# Side-chain replacements in a minibinder against an EcoO109IR domain protein

The starting design was a 70-residue minibinder of three helices, modelled against a type II restriction endonuclease EcoO109IR domain-containing protein from the Terrabacteria group. All structures and binding outcomes described here were computed, and none was measured in the laboratory.

Target sequence: MDNIEKQKILANAKKFFKERIIDKHIVNTKKCEDLSNFNVNPFLHKYLAQYAFGDSSPQSMAKALIYPRILGTSINTSFGTNMQYFCNEVLSSYASTTSGIDIEFVDCIDGRKKYAQIKSGPNCINKDDIKTITGHFKSIHNLARANKLQLNTTDCIVCVIYGKKDELNDHYKKINEYYPVYVGQDFWFRLTGDKEFYNDIINAFVEAGNDADSTKLINEVIDKLARKIEKAYDL

Starting binder sequence: SEKEELKRAHNALLEQVAAGEAGNDSESAREDRREYLRKFRRAYFKASDITLEERKFYLLQLVELEYRVN

In silico complex, binder last:
């Protein structure tokens, strides 16, 4: 893959990360000023505020609610929710017309055309996904036979955007018994021929985050929720 | 290490919760989320090599994720 194509993918990835991930995270952070979005137990949350932040003030209670919500959740949700947009906006040059296949590309390691389903992370699929994923691959093999095309079982693959192979859940391991699962660095290397491209994609996400100023936003949201907690519980 | 197991269990649970909130809310998906929650909870209480700050962080995560899974 030439440098112009790589830079185009990286530019589109940075735009995707900003518009679909970072901007959505900002919107979800603003929702945290609304007390109705939390299941507040004042005995539990006063204790947690004291334990984690050294006091049980409304501001520390707000932190105890907001920090686990925004630090652990919304970014991961946005990756899974937006995988179709990722394929269409970042990997559009590889878009497949085959039902049940997200992308098609020539693997830079073995020179073979691959038919791939794209997943975000190493733990994002469940037991039902095994049947769905393998069913789509069986359909591709049937179509190839009907059209007299040469297709190896290992030409149907699952590609996982981020993670490491030893992090794959048991559902991916079951799929990998029949269809290769390529994860993070290995996937991006096979797509691009560049061993460093996975790091470049990660850096595109970091750069998209640097363009967003969320520090003032988080503090404002904490203050607003704290005032609502104070009013609701006469603190 | 116990700390490494806790980090992995936490990250795995976050991915499963994200998948369910993205609309995959089948009975099988709910069973997976509950299993990952149990693994995270067990890893949290088993971990003895984490700092006080890490213990506070993971406790807040456990309370939030108990709510979101259930």
């Amino acid at each position: 893959m030439d440098n112009i194509e790589k830079q185009k993918i990286l530019a589109n990835a940075k735009k995707f990360f900003k518009e679909r991930i970072i901007d959505k995270h900002i919107v979800n952070t603003k929702k945290c000023e609304d007390l109705s979005n939390f299941n507040v137990n004042p005995f539990l949350h006063k204790y947690l505020a004291q334990y984690a932040f050294g006091d049980s003030s409304p501001q520390s209670m707000a932190k105890a609610l907001i920090y686990p919500r925004i630090l652990g959740t919304s970014i991961n949700t946005s990756f899974g929710t937006n995988m179709q947009y990722f394929c269409n906006e970042v990997l559009s040059s590889y878009a497949s017309t085959t039902s049940g296949i997200d992308i098609e590309f020539v693997d830079c390691i073995d020179g073979r055309k691959k038919y791939a389903q794209i997943k975000s992370g190493p733990n994002c699929i469940n037991k039902d996904d095994i049947k769905t994923i393998t069913g789509h691959f069986k359909s591709i093999h049937n179509l190839a036979r009907a059209n007299k095309l040469q297709l190896n079982t290992t030409d149907c693959i699952v590609c996982v955007i981020y993670g490491k192979k030893d992090e794959l859940n048991d559902h991916y391991k079951k799929i990998n018994e029949y269809y290769p699962v390529y994860v993070g660095q290995d996937f991006w290397f096979r797509l691009t021929g560049d061993k460093e491209f996975y790091n470049d994609i990660i850096n595109a996400f970091v750069e998209a985050g640097n363009d967003a100023d969320s520090t003032k936003l988080i503090n404002e949201v904490i203050d607003k929720l704290a005032r609502k907690i104070e009013k609701a519980y006469d603190l | 290490s116990e700390k490494e197991e806790l980090k992995r269990a936490h990250n795995a649970l976050l991915e499963q919760v994200a998948a369910g909130e993205a609309g995959n809310d089948s009975e099988s998906a709910r069973e997976d989320r509950r299993e990952y929650l149990r693994k995270f909870r067990r890893a949290y209480f088993k971990a003895s090599d984490i700092t006080l700050e890490e213990r506070k962080f993971y406790l807040l995560q456990l309370v939030e994720l108990e709510y979101r899974v259930n």

The binder lay across two regions of the target. Its first helix, the following loop and its second helix met the target segment from G121 to D128, largely through hydrogen bonds. Its third helix rested on a mostly nonpolar surface formed by target L48, Y51, A52, F53, A64 and P68, with target R69 at the edge.

Each mutant was compared with its parent, the best design up to that point. All replacements were in the binder.

## A18L and Y67A

Binder A18, in helix 1, packed against target T77, and binder Y67, in helix 3, against target N39. Predicted binding after A18L and Y67A was weaker, and the parent was kept.

The leucine reached target S78 as well as T77, but A67 only grazed N39, and binder E15 lost a hydrogen bond to target N123. Either the added bulk or the missing aromatic ring could have been responsible.

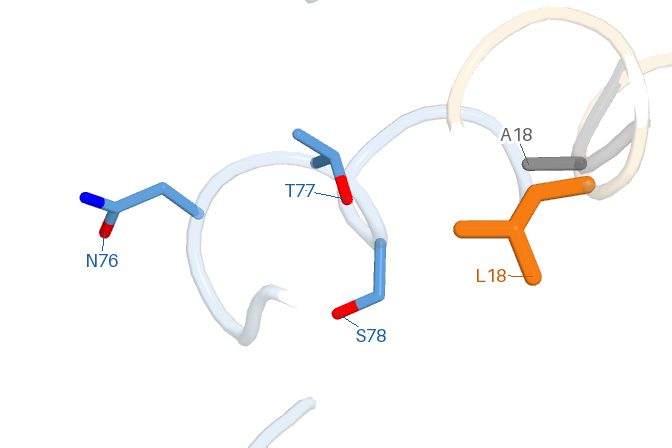
A18L is shown beside target N76, T77 and S78, with the old side chain in gray, the new one in orange and target residues in blue. The close-ups each come from a single predicted structure, whose polar contacts are dashed; the text goes by what most predictions agree on, which may be fewer bonds.

## A18G

The next mutant removed the methyl group with which binder A18 touched target T77. Introduced into this binder, A18G was predicted to be a roughly neutral change, and it was not carried forward.

Glycine made only marginal contact with target T77 and T81, and binder N24 lost its hydrogen bond to target N126. Neither that bond nor the methyl group appeared to contribute much.

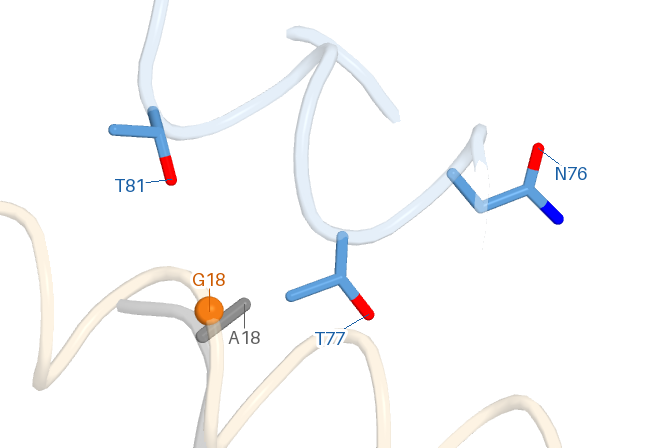
A18G is shown with target N76, T77 and T81.

## E15R

Binder E15, in helix 1, packed against target G121, P122 and N123, and hydrogen-bonded to N123 and to the backbone of N123 and C124. With E15R in place, modelled binding was far weaker than for the parent, which was retained.

The mutant could not be placed reliably on the target. A carboxylate accepts hydrogen bonds from backbone NH groups, whereas arginine is a longer, positively charged donor, so the loop probably lost a partner that arginine could not imitate.

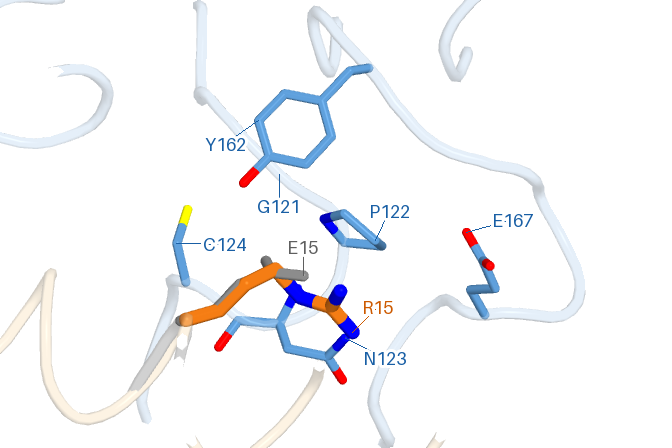
E15R, laid onto the parent's pose, is shown with target G121, P122, N123, C124, Y162 and E167.

## D32Y

Binder D32, in helix 2, lay against target N126 and hydrogen-bonded to target H171 and the backbone of K127. Binding after D32Y was predicted to be much weaker, and the replacement was dropped.

No dependable binding arrangement emerged. Aspartate offers two acceptor oxygens close to its own backbone, and a large aromatic ring probably could neither fit the same space nor make the same bonds.

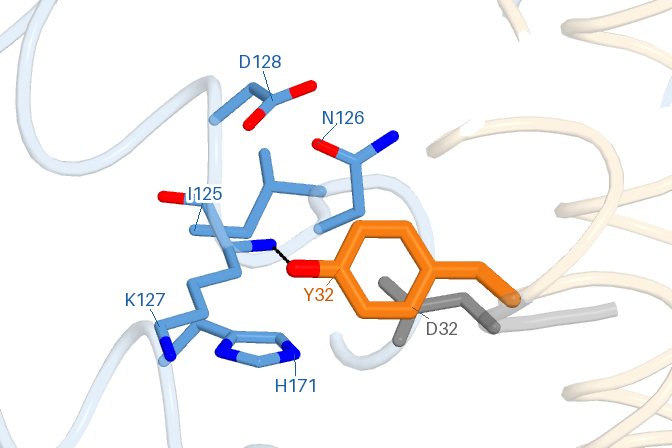
D32Y is shown with target I125, N126, K127, D128 and H171.

## V63W

Binder V63, in helix 3, packed against target L48. V63W was a setback for predicted binding, so valine stayed.

Tryptophan touched target L44, H45 and L65 in addition to L48, but binder L60 lost contact with target A64. The large ring may have gained its contacts at the expense of the helix's overall fit.

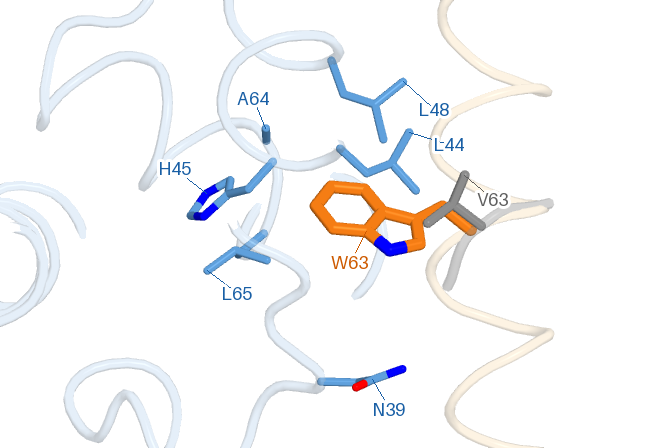
V63W is shown with target N39, L44, H45, L48, A64 and L65.

## K56Q and L60Y

In helix 3, binder K56 rested on target Y51 and A52, while binder L60 sat among target L48, F53, A64 and P68. With K56Q and L60Y in place, computed binding fell far below that of the parent, and both were discarded.

The mutant's position on the target was uncertain. Tyrosine may have been too large and polar for the leucine's enclosed site, although the shortening of residue 56 could also have contributed.

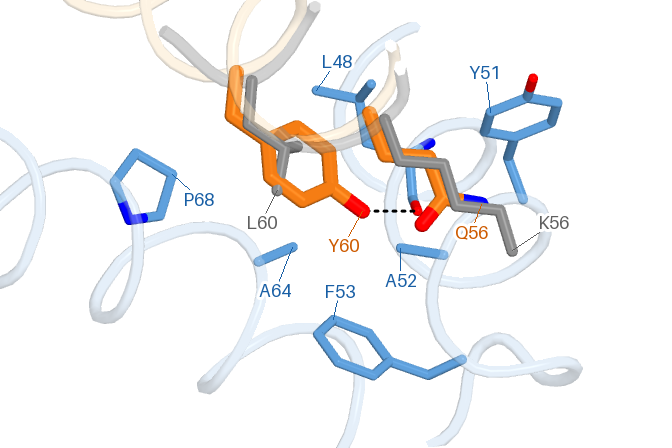
L60Y and K56Q are shown with target L48, Y51, A52, F53, A64 and P68.

## L14N and K56R

Binder L14, in helix 1, packed against target G72, and binder K56 against target Y51 and A52. Predicted binding after L14N and K56R was far weaker, and the parent stood.

No reliable complex was obtained. Asparagine is polar and a poorer helix former than leucine, while arginine keeps lysine's charge but has a broader tip. Either change might have disturbed the packing.

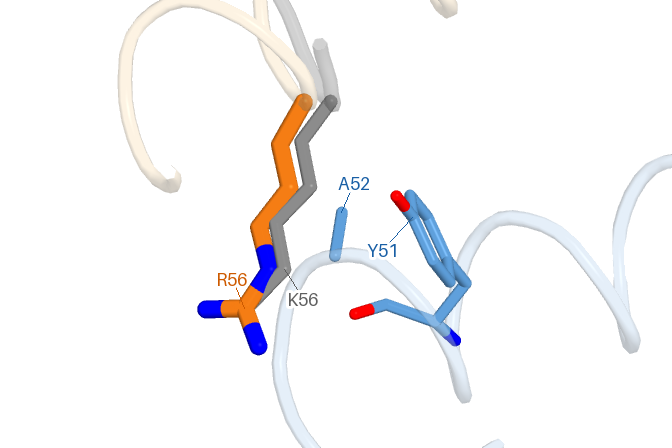
K56R is shown with target Y51 and A52.

## Y36F

Binder Y36, in helix 2, only brushed target N123 and N169. Introduced into this binder, Y36F was a severe setback for predicted binding and was not kept.

The model could not settle on a pose. Since only a hydroxyl group had been removed, it may have served as a hydrogen-bond partner near those asparagines, but the parent's faint contacts did not explain so large an effect.

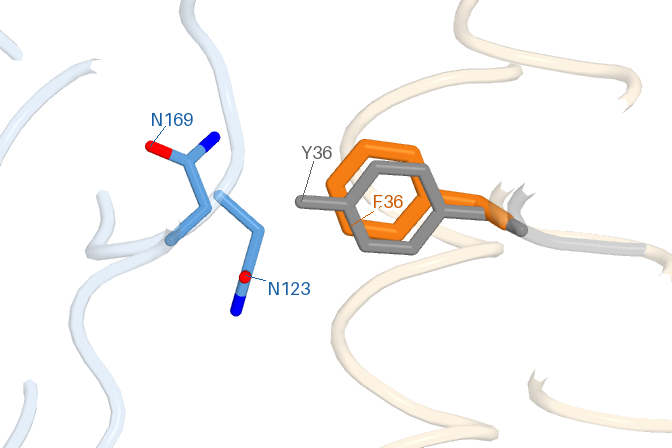
Y36F is shown with target N123 and N169.

## S26T and F57W

Binder S26, in the loop after helix 1, hydrogen-bonded to target D128, while binder F57, in helix 3, had no consistent contact with the target. With S26T and F57W in place, predicted binding was stronger, and this mutant became the parent.

Threonine preserved the bond to D128, and tryptophan spread over target Y67, P68, L71 and G72. Binder N24 lost its bond to target N126, and binder Q61 its bond to the backbone of target P68. The new nonpolar packing plausibly outweighed these losses, though this mutant did not separate the two replacements.

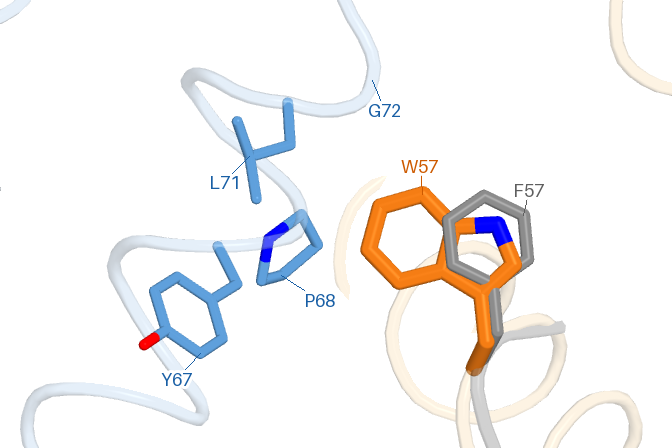
F57W is shown with target Y67, P68, L71 and G72.

## Q61R

Binder Q61, a helical turn beyond W57, now simply packed against target P68. Modelled binding after Q61R was much weaker, and the replacement was rejected.

Arginine kept that packing and hydrogen-bonded to the backbone of P68. Binder E15 gained contact with target C124, while binder L14 left target G72. These small shifts hardly accounted for the outcome, but a positive charge may have been unwelcome on a nonpolar surface near target R69.

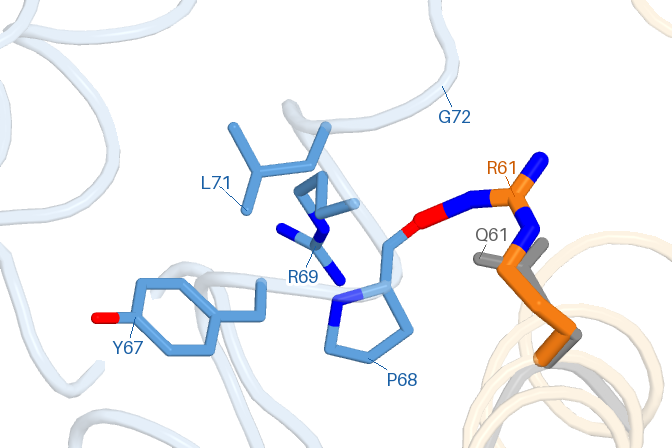
Q61R is shown with target Y67, P68, R69, L71 and G72.

## Q61M

The same binder glutamine, lying against target P68, was next exchanged for methionine. Q61M was an improvement for predicted binding, and the mutant became the parent.

Methionine covered both target P68 and G72, and binder E15 gained packing against target P122 and Y162. A flexible, nonpolar side chain probably suited this proline and glycine surface better than either an amide or a charged group.

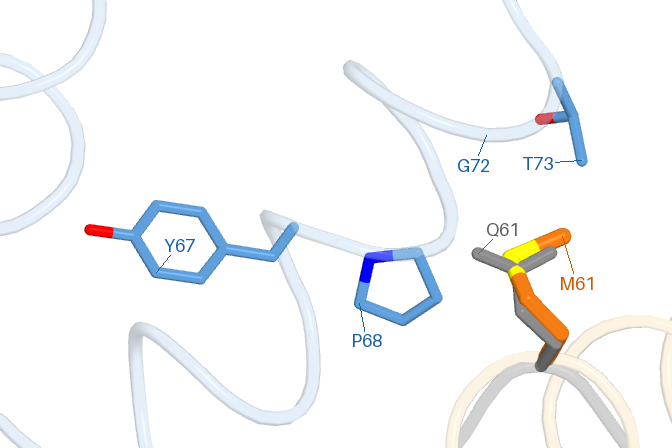
Q61M is shown with target Y67, P68, G72 and T73.

## Q16L

Binder Q16, in helix 1, hydrogen-bonded to the backbone of target N123 and I125. With Q16L in place, binding was expected to be weaker than for the parent, so glutamine remained.

Leucine packed against target N126 but could form neither bond. Binder E15 also lost contact with target P122, and binder Y36 lost a hydrogen bond that it made to target N169 in this parent. Nonpolar contact was apparently a poor substitute for pairing with the loop's backbone.

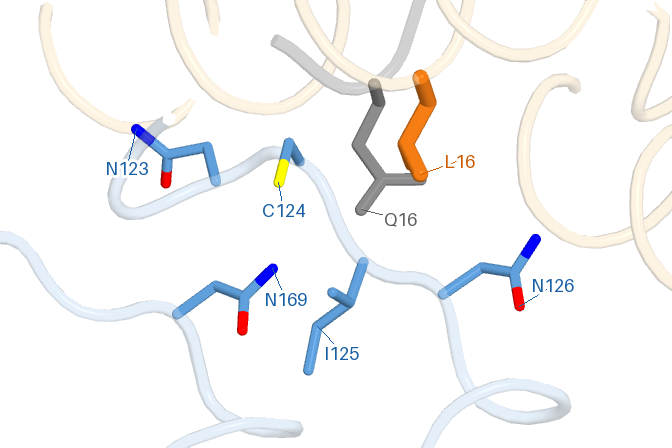
Q16L is shown with target N123, C124, I125, N126 and N169.

## E64R

Binder E64, in helix 3, packed against target P68 and R69 and formed a salt bridge with R69. Predicted binding after E64R was far weaker, and the parent was unchanged.

Arginine touched the same residues but put a positive charge beside R69. Binder Y36 gained packing on target N123, whereas binder E15 loosened its hold on target P122 and N123, and binder L59 left target L48. Exchanging attraction for repulsion probably unsettled the wider interface.

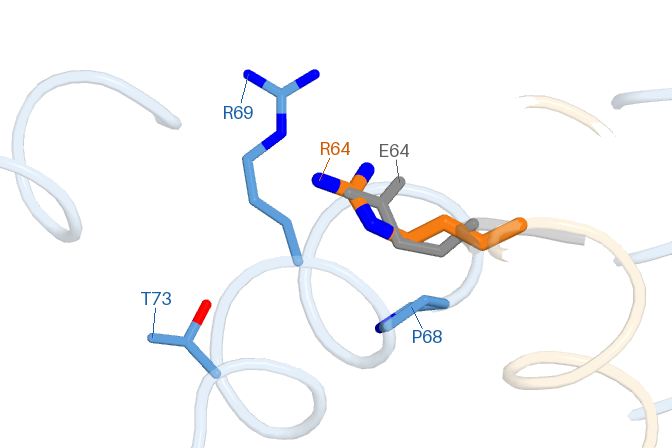
E64R is shown with target P68, R69 and T73.

## E21T and E64Q

Binder E21, in helix 1, hydrogen-bonded to target T77 in this parent, and binder E64 paired with target R69. Together, E21T and E64Q were a major setback for computed binding, and neither was kept.

Threonine scarcely reached T77, and glutamine retained target P68 but no salt bridge. Binder A22 lost target T81, and binder W57 and L60 both lost P68. Even without a repulsive charge, removing the ion pair may have been costly, although the change at position 21 could have shared the blame.

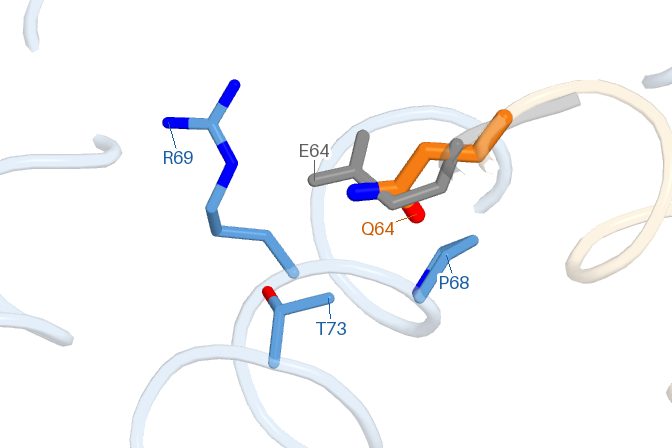
E64Q is shown with target P68, R69 and T73.

## A18Q and Y67Q

Binder A18 now lay only loosely against target N76, T77 and T81, while binder Y67 still packed on target N39. With A18Q and Y67Q in place, predicted binding was weaker than for the parent, which was retained.

Q18 packed against T77 and hydrogen-bonded to it. Q67 kept contact with N39 and bonded to its backbone and to target R69. These gains did not explain the decline, though exposed hydrogen bonds often yield little because they replace bonds to water. As with A18L and Y67A, enlarging residue 18 could not be distinguished from losing the tyrosine.

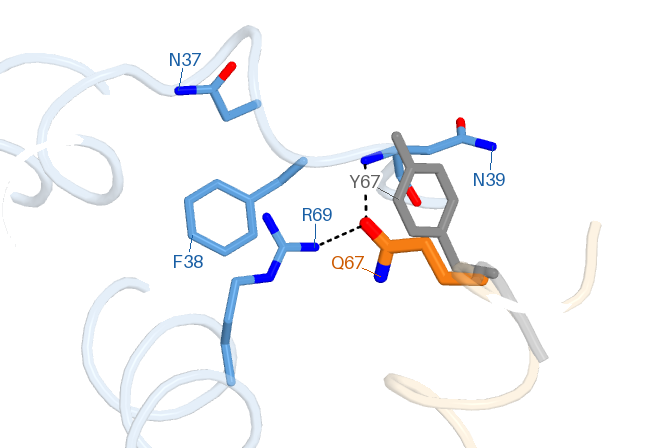
Y67Q is shown with target N37, F38, N39 and R69.

## E21S and E64Q

This mutant altered binder E21 and E64, the partners of target T77 and R69, with serine now at position 21. Binding after E21S and E64Q was predicted to be much weaker, and both were set aside.

Serine made no lasting target contact, and glutamine again touched only target P68. Binder Y36 and Y67 gained packing on target N123 and L44, respectively, but binder E15 lost interactions with target P122 and N123, and binder A22 left target T81. Every mutant lacking E64 had fared badly, which pointed to the salt bridge, although E64Q was never tested alone.

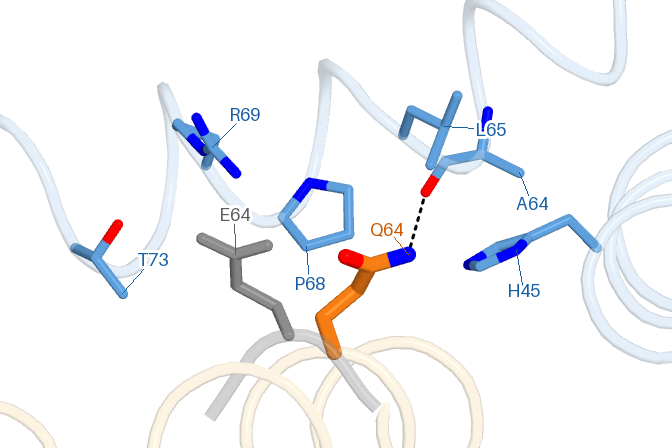
E64Q is shown with target H45, A64, L65, P68, R69 and T73.

## F45N and L52E

Binder F45, in helix 2, had no regular target contact, and binder L52, in helix 3, just grazed target Y51. Introduced into this binder, F45N and L52E improved predicted binding, and the mutant became the parent.

N45 also stayed clear of the target, whereas E52 packed against Y51 and hydrogen-bonded to it. Glutamate can lay its methylene groups against a tyrosine ring while accepting a bond from the hydroxyl. This was a plausible source of the gain, but an indirect effect of F45N could not be excluded.

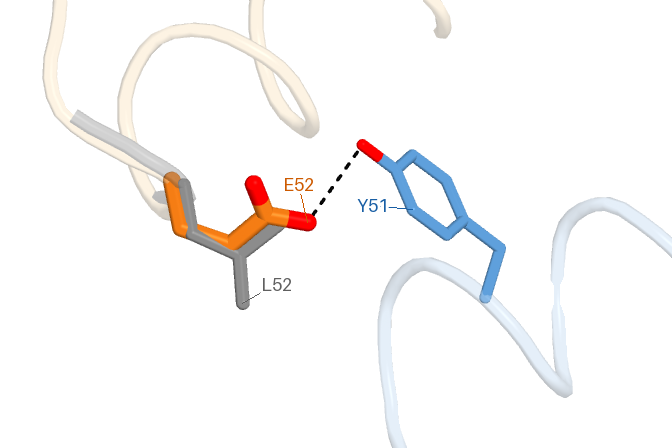
L52E is shown with target Y51.

## W57F

Binder W57 covered target Y67, P68, L71 and G72, and this replacement restored the original phenylalanine. With W57F in place, modelled binding was weaker than for the parent, so tryptophan was kept.

Phenylalanine again failed to hold contact with the target. Binder E52 lost its packing on target Y51, and binder R68 moved away from target R69 and lost a hydrogen bond to target T73. This single reversion showed that W57 contributed in its own right, probably because its larger ring spanned a gap that phenylalanine could not.

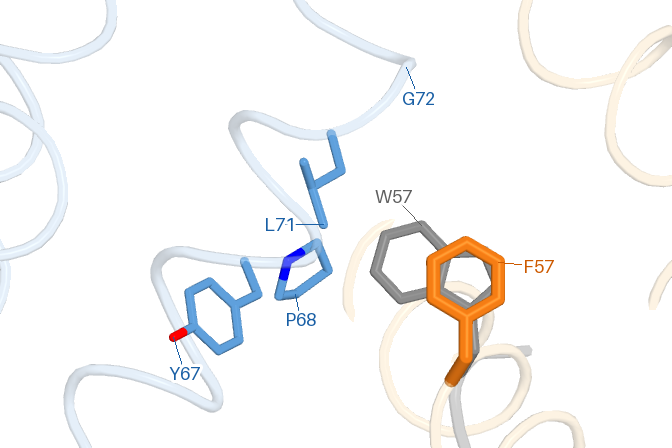
W57F is shown with target Y67, P68, L71 and G72.

## The final design

The best design carried S26T, F45N, L52E, F57W and Q61M. Its interface was modelled with confidence, and its predicted binding was far stronger than that of the starting design.

Final binder sequence: SEKEELKRAHNALLEQVAAGEAGNDTESAREDRREYLRKFRRAYNKASDITEEERKWYLLMLVELEYRVN

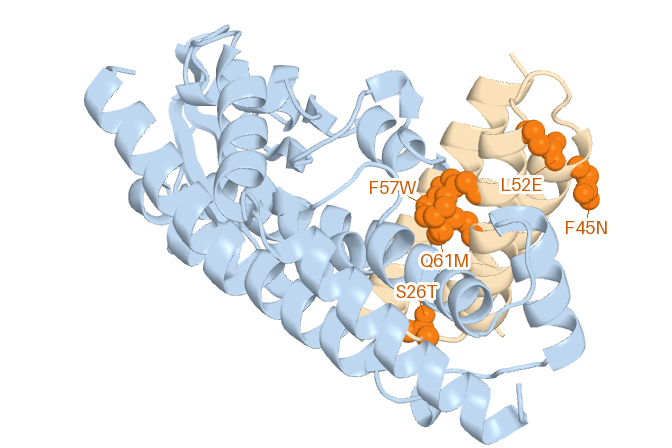
The final complex is shown with the target in pale blue, the binder in pale orange and the side chains that differ from the start as orange spheres.

## What the predictions favored

Along target G121 to D128, the predictions favored polar binder side chains. E15 and Q16 bonded to the target backbone, D32 reached target H171, and serine or threonine at position 26 paired with target D128. Reversing the charge of binder E15, making Q16 nonpolar, putting tyrosine at position 32 or removing the hydroxyl of Y36 was unfavorable.

On the target's helical surface, they favored nonpolar side chains of suitable size: tryptophan at binder position 57 and methionine at 61 over target P68 and G72, with L59, L60 and V63 around target L48. Tryptophan at 63 and arginine at 61 were best avoided. At the edges, the models supported glutamate at binder position 64 opposite target R69 and, less certainly, at 52 beside target Y51.

Binder position 18 tolerated alanine or glycine. Binder L14, E21, K56, L60 and Y67 were changed only in unsuccessful pairs, so keeping them was the cautious choice. Throughout, added contacts did not by themselves strengthen predicted binding, and the favored replacements matched the local surface while preserving the main polar anchors.